The target is an antitoxin Xre/MbcA/ParS-like toxin-binding domain-containing protein from an unclassified Mesorhizobium.

Target sequence: MTLTTTESALRLERISTMANRVFGNHEKAQRWLRKRSRVLNDAPIDLLQSATGATLVEEELNRIGYGIVV

Starting nanobody, numbered sequentially along its chain: EVQLVESGGGLVQPGGSLRLSCAASGFTFSDNAMSWVRQAPGKGLEWIGRIDSGGITDYNPSLKSLVTISRDNSKNTLYLQMNSLRAEDTATYYCATLILDEDGTVKHYWGQGTTVTVSS

Structure prediction before any mutation:
Amino acid sequence: MTLTTTESALRLERISTMANRVFGNHEKAQRWLRKRSRVLNDAPIDLLQSATGATLVEEELNRIGYGIVV
Amino acid sequence: EVQLVESGGGLVQPGGSLRLSCAASGFTFSDNAMSWVRQAPGKGLEWIGRIDSGGITDYNPSLKSLVTISRDNSKNTLYLQMNSLRAEDTATYYCATLILDEDGTVKHYWGQGTTVTVSS
């Protein structure tokens, strides 16, 4: 579906921007997105196919970033 | 072993300036964002700002006019320049980083801090 593809692209852009801020390095952010996460039980990028999965990825990035700024 | 060691703290007069250093070892410094955080006596932690691996900075808006973060990757050293210091800037200053391991695990590291006292 064209709208679903557009939504996934927008989620990827938002999550990639957030990951870049959290890790402060583009290559590390991309590696994190593509590698299976123990916490999420999937690669974060694969979860972005749904709004529910994207929310889980966003929450994990917030938790990771919070450990520095708490 | 990851180590972060802050230095450069001390007593400074109001209106003065001070540069803090954070010496890093045990990881690839140039690939990691670095952050400064402070804690005033009896208060919670306050984020000062960060600098990413490419040198782009982001600051706490309330402190932006007073601080500058920089890094020297050849010396594995992070810096915090503070100007126009006030009594409320009295705090312990910490550097921090997060490290993404090869297995995808994220770990946070903090130094032990260096104390800045702003007093007449």

All structures and binding outcomes here are computed predictions rather than measurements.

The first mutant, D31E/V106W, ranks far worse than the starting nanobody, which serves as the reference. In the binder, Asp31 hydrogen-bonds through its backbone to target Asn25, and Val106 in CDR3 rests against target Phe23 and Ile64. The mutant cannot be placed reliably. Tryptophan may be too bulky for that hydrophobic patch, though either mutation could be responsible.

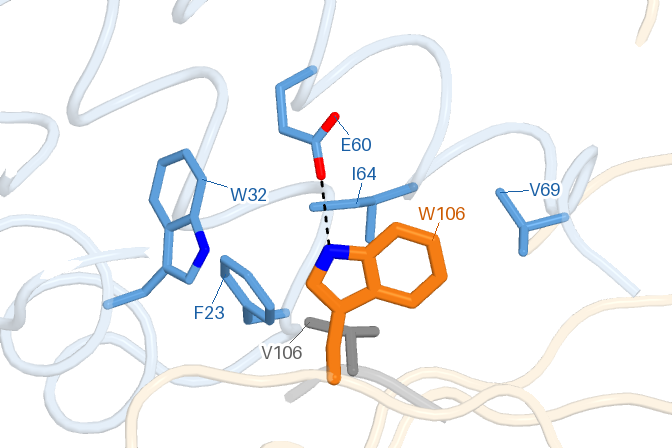
V106W is shown near target Phe23, Trp32 and Ile64, with the old side chain gray, the new one orange and target residues blue. Only one of the repeated predictions is pictured each time, with dashes for its possible hydrogen bonds; a bond that most other predictions lack is treated as absent in the text.

A33D/S53A also ranks far worse. Binder Ala33 in CDR1 lies against target Gly24, while Ser53 in CDR2 hydrogen-bonds to that glycine's backbone and to target Asn25. No dependable complex emerges, perhaps because the pair puts a charge in a close contact while removing a hydroxyl.

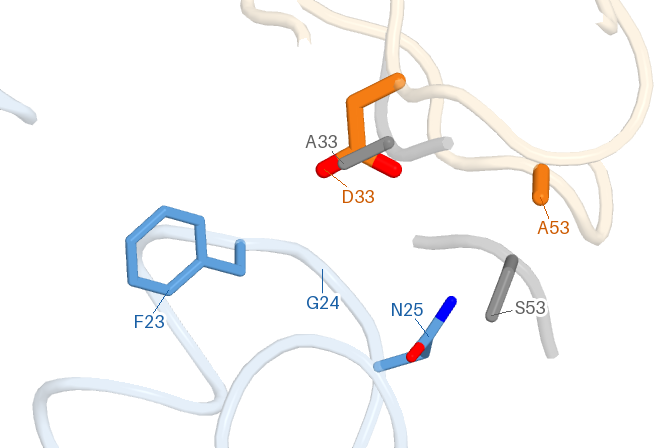
A33D/S53A is shown beside target Phe23, Gly24 and Asn25.

A33L/R50Q ranks better and becomes the reference. Leu33 keeps the contact with target Gly24 and reaches target Phe23, a natural partner for a hydrophobic side chain. In CDR2, Gln50 only grazes target Arg21, where Arg50 pressed against a like charge. Binder Ser53 loses its bond to target Asn25. Added packing or reduced repulsion could explain the gain.

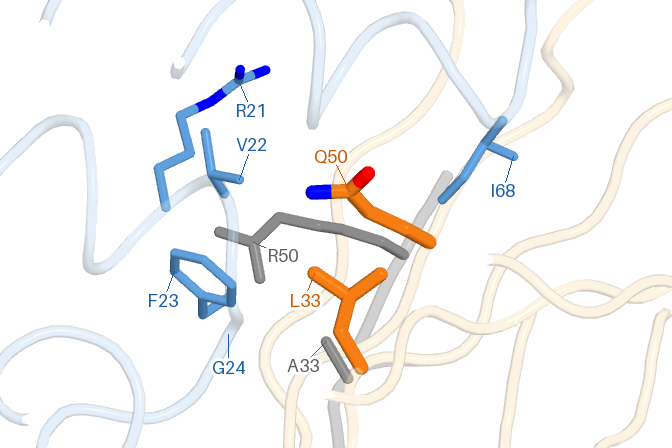
A33L/R50Q appears with target Arg21, Phe23 and Gly24.

With D101S/G104R, the design ranks far worse. In the reference's CDR3, the Asp101 backbone bonds to target Arg31, and Gly104 brushes target Trp32 and Lys35. The mutant's placement is uncertain, but losing an acid and adding an arginine plausibly suits this positively charged surface poorly.

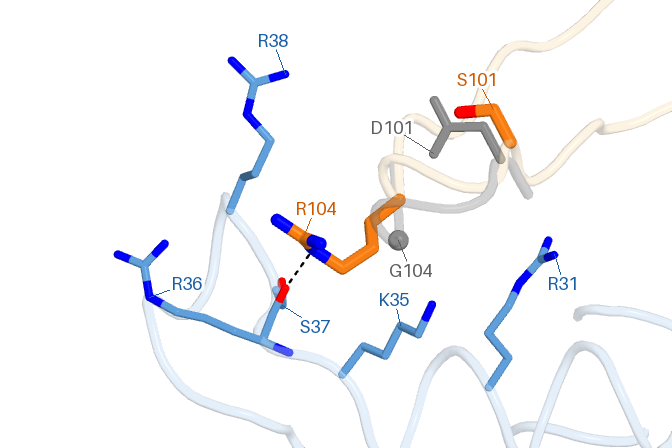
D101S/G104R is drawn with target Arg31, Lys35, Arg36 and Arg38.

L33R/D58Q ranks worse than the reference. Arg33 contacts target Val22 and bonds to its backbone, but gives up leucine's packing against target Phe23 and Gly24. Gln58 in CDR2 meets target Arg21, whereas Asp58 has no stable partner in this reference. The new contacts apparently do not repay what is lost.

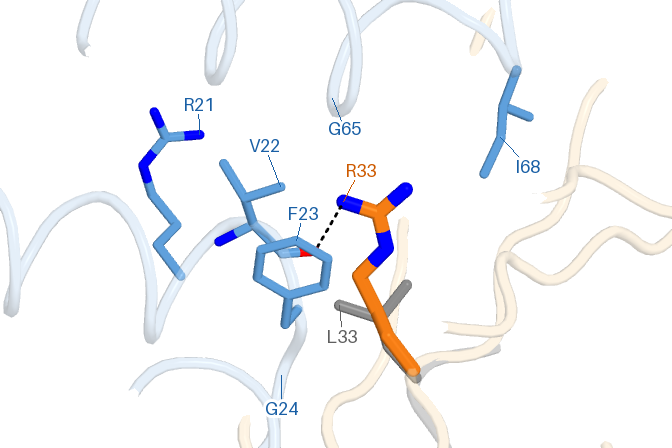
L33R is shown near target Val22, Phe23 and Gly24.

The mutant S53T/L100R ranks far worse. Leu100 in CDR3 normally nestles among target Phe23, Lys28, Arg31 and Trp32, whose rings and long aliphatic stems suit leucine. Arginine would bring positive charge here, and Thr53 would add a branch beside the bonds to target Gly24. Without a trustworthy pose, both explanations remain inferences.

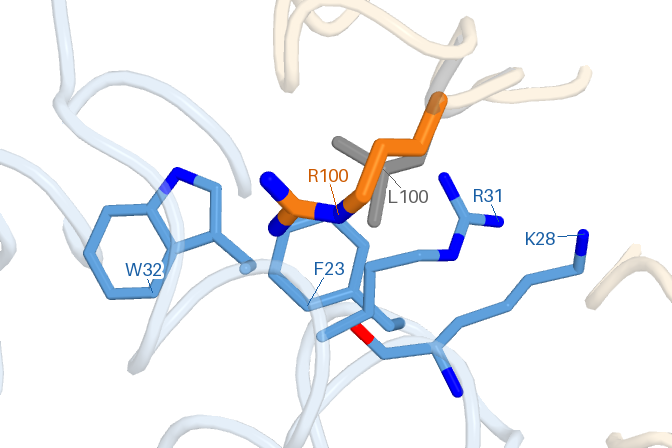
L100R, overlaid on the earlier design's pose, is shown among target Phe23, Lys28, Arg31 and Trp32.

For D52T/L98V, the ranking is far worse. Asp52 in CDR2 sits against target Gly24 in the reference, and Leu98 in CDR3 against target Phe23. The shorter valine may fall short of that ring, but the mutant yields no reliable structure in which to check.

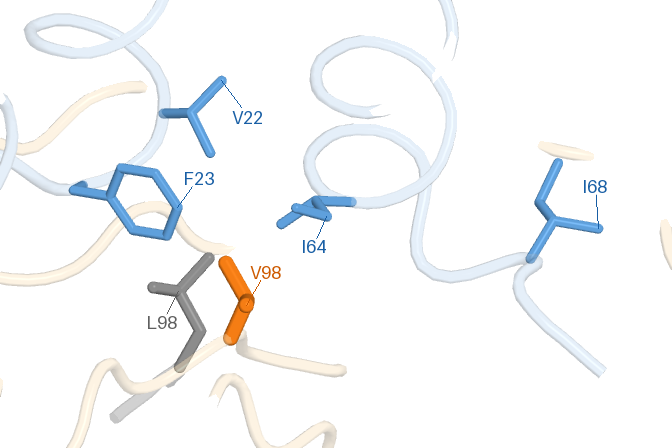
L98V appears with target Val22, Phe23, Ile64 and Ile68.

D52N/D58Y ranks worse. Asn52 retains the contact with target Gly24, and Tyr58 gains one with target Arg21, so the contacts do not explain the decline. One possibility is that removing both CDR2 acids makes the binder less complementary to that arginine.

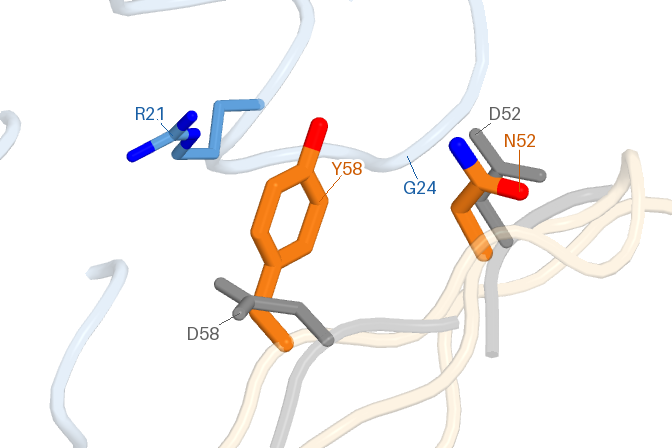
D52N/D58Y is drawn beside target Arg21 and Gly24.

Q50R/G104V ranks better, and both mutations pass into the reference. The restored Arg50 lies against target Arg21 and bonds to its backbone despite their like charges. Val104 packs against target Arg31, Trp32 and Lys35, a surface glycine hardly reaches. Hydrogen bonds also return from binder Ser53 to target Asn25 and from the binder's Glu102 backbone to target Lys35. Either mutation may drive the gain, but repulsion at position 50 now looks less important.

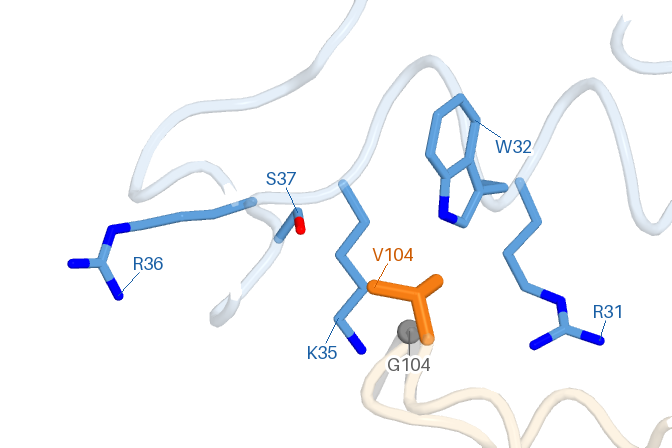
G104V is shown with target Arg31, Trp32 and Lys35.

Against this reference, D52T/V104Y ranks far worse. It alters the binder's contact with target Gly24 and puts a large ring where valine meets target Arg31, Trp32 and Lys35, leaving no convincing pose. Crowding is plausible, although D52T has now appeared in two poorly ranked pairs.

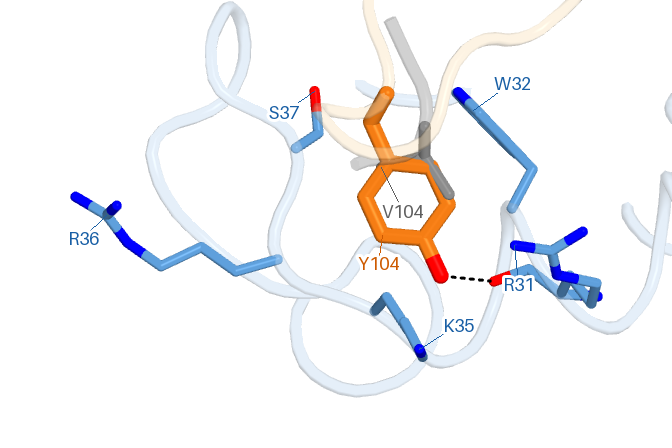
V104Y appears near target Arg31, Trp32 and Lys35.

E102I/H108Q likewise ranks far worse. In the reference's CDR3, Glu102 bonds through its backbone to target Lys35, while His108 bonds to the target's Ile64 backbone and lies against its Ile64, Gly67 and Ile68. The mutant's arrangement is unresolved. Losing either the ring or an acid near the target's basic residues could matter.

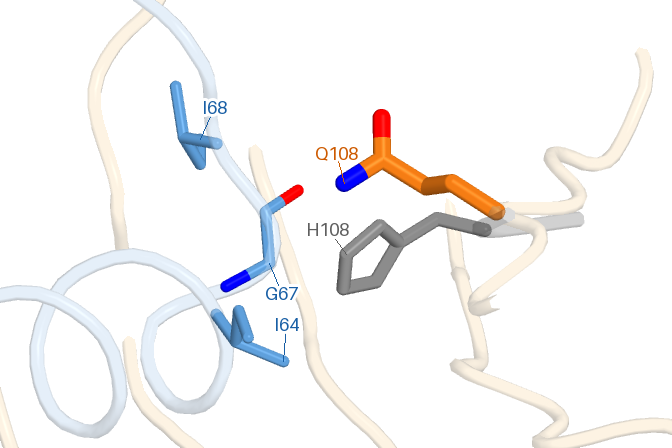
H108Q is drawn with target Ile64, Gly67 and Ile68.

Introducing N32E/L98V makes the design rank far worse. Glu32 in CDR1 forms a salt bridge with target Lys28, which asparagine only skims. However, Val98 holds target Ile68 while losing target Phe23. Binder Leu100 and Val104 also stop packing against target Arg31, and Ser53 loses its bond to target Asn25. A new salt bridge seemingly cannot offset this wider loosening.

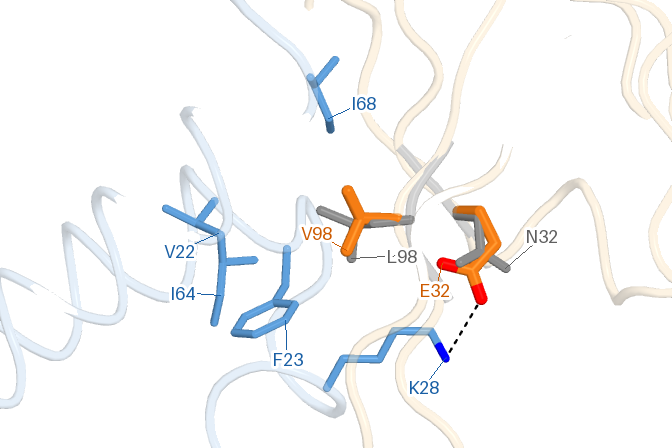
N32E/L98V is shown with target Phe23, Lys28 and Ile68.

S53Y/T105V ranks about the same, so the reference stays. Tyr53 keeps the backbone-to-backbone bond with target Gly24 and trades serine's other hydrogen bonds for packing against target Asn25. Binder position 105 scarcely meets target Arg38 either way, and Leu100 loses its packing against target Arg31. This suggests that the backbone at position 53 matters more than the serine hydroxyl.

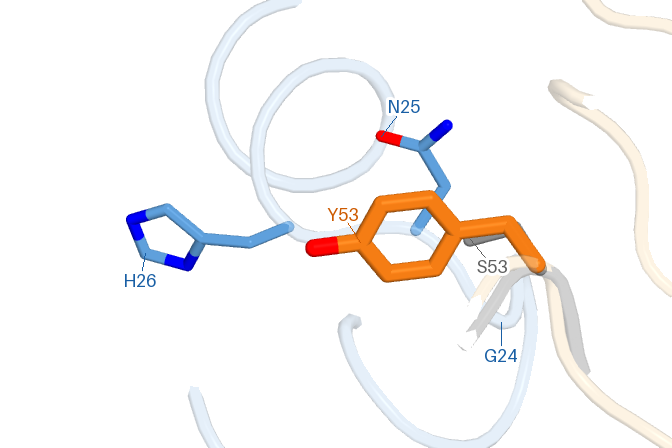
S53Y appears beside target Gly24, Asn25 and His26.

The S35Y/V104W mutant ranks far worse. Ser35 in CDR1 sits at the edge of contact with target Ile68, and Val104 already rests on target Arg31, Trp32 and Lys35. Large aromatic rings may overfill either space, though the predicted complex is too uncertain to show it.

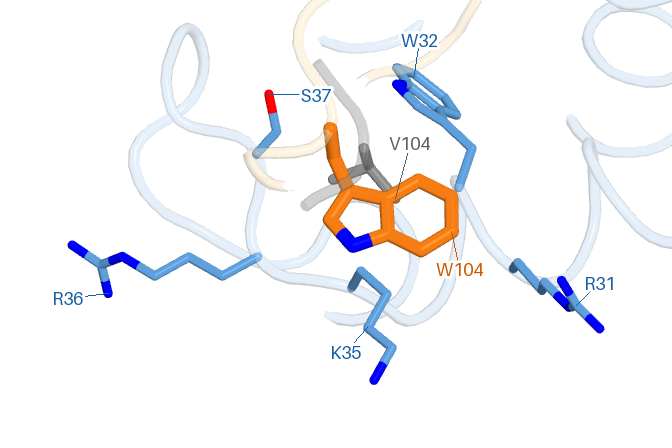
V104W is drawn near target Arg31, Trp32 and Lys35.

D31S/H108L ranks worse. Ser31 preserves the backbone bond to target Asn25. Leu108 keeps only target Ile68, losing histidine's hydrogen bond and its contacts with target Ile64 and Gly67. Elsewhere, binder Asn32 gains a bond to target Lys28, while Leu98 parts from target Phe23. The losses at position 108 are the likelier cause, since leucine has no polar group to replace histidine's.

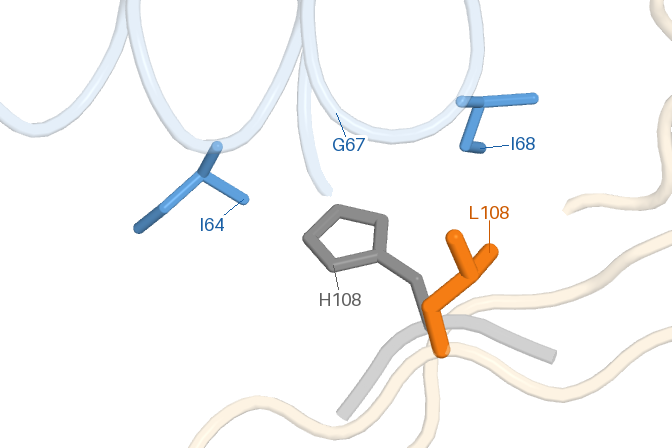
H108L is shown beside target Ile64, Gly67 and Ile68.

With L98W/L100F, the ranking is far worse. Both binder leucines touch target Phe23 in the reference, with Leu98 also reaching target Ile68 and Leu100 target Lys28, Arg31 and Trp32. The aromatic pair gives no credible placement, suggesting that shape matters here as well as hydrophobicity.

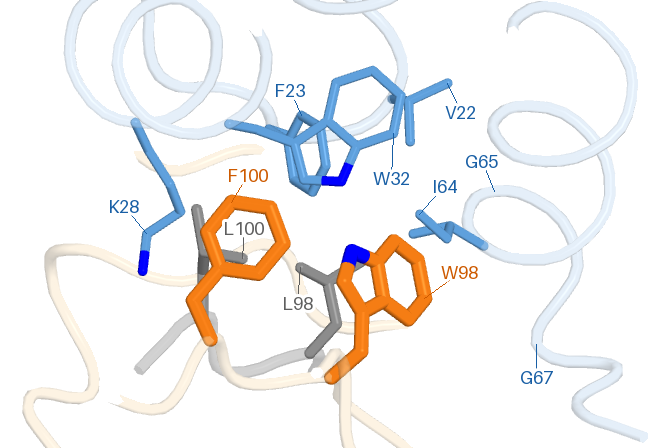
L98W/L100F appears among target Phe23, Lys28, Trp32 and Ile64.

V104G/K107Y ranks better and becomes the reference. Gly104 gives up valine's packing, only brushing target Trp32 and Lys35, and binder Glu102 loses its backbone bond to that lysine. Neither Lys107 nor Tyr107 in CDR3 holds a steady target contact, so the contacts do not account for the gain. Removing a positive charge near a basic surface, or changing the loop's preferred shape, might contribute.

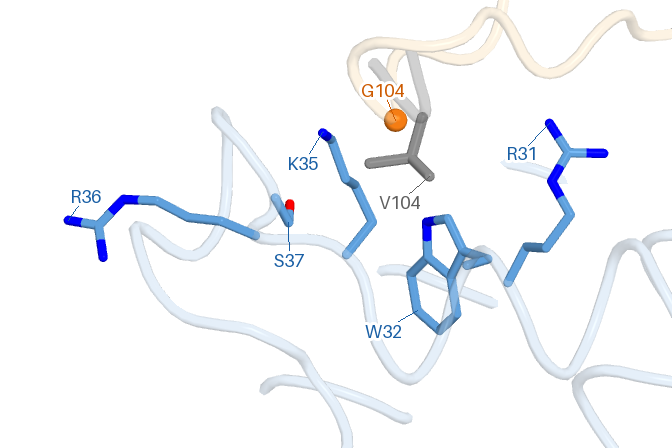
V104G is drawn with target Arg31, Trp32 and Lys35.

This design is the overall best, ranking far better than the start with a confidently predicted interface. Because binder positions 50 and 104 have reverted, its net change is just A33L/K107Y.

Final sequence: EVQLVESGGGLVQPGGSLRLSCAASGFTFSDNLMSWVRQAPGKGLEWIGRIDSGGITDYNPSLKSLVTISRDNSKNTLYLQMNSLRAEDTATYYCATLILDEDGTVYHYWGQGTTVTVSS

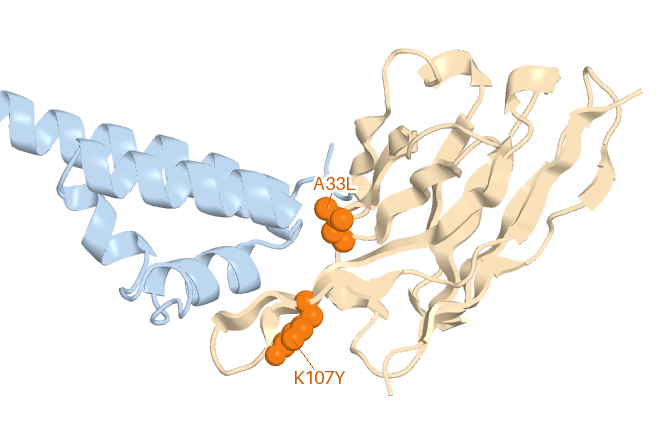
The whole final complex shows the target in pale blue and the binder in pale orange, with the A33L/K107Y side chains as orange spheres.

Against this target, the predictions favor medium-sized aliphatic side chains at binder positions 33, 98, 100 and 106, covering the hydrophobic surface around target Phe23, Trp32 and Ile64. They favor keeping His108, which combines packing with a hydrogen bond to the target's Ile64 backbone. In the best model, binder Ser35, Ala96 and framework Trp47 and Trp110 surround target Ile68. Tyr107 accompanies the best ranking without a steady contact of its own.

On the polar side, the favored binder keeps backbone bonds from positions 31 and 53 to target Asn25 and Gly24, respectively. It places Asp52 against target Gly24 and engages target Arg21 through an Arg50 hydrogen bond and an Asp58 salt bridge. Although mutations come in pairs and individual blame is uncertain, the predictions argue against charge at binder position 33, arginine at 100 or 104, a shorter side chain at 98, removing the CDR2 acids, and large aromatic rings at 35, 98, 100, 104 or 106.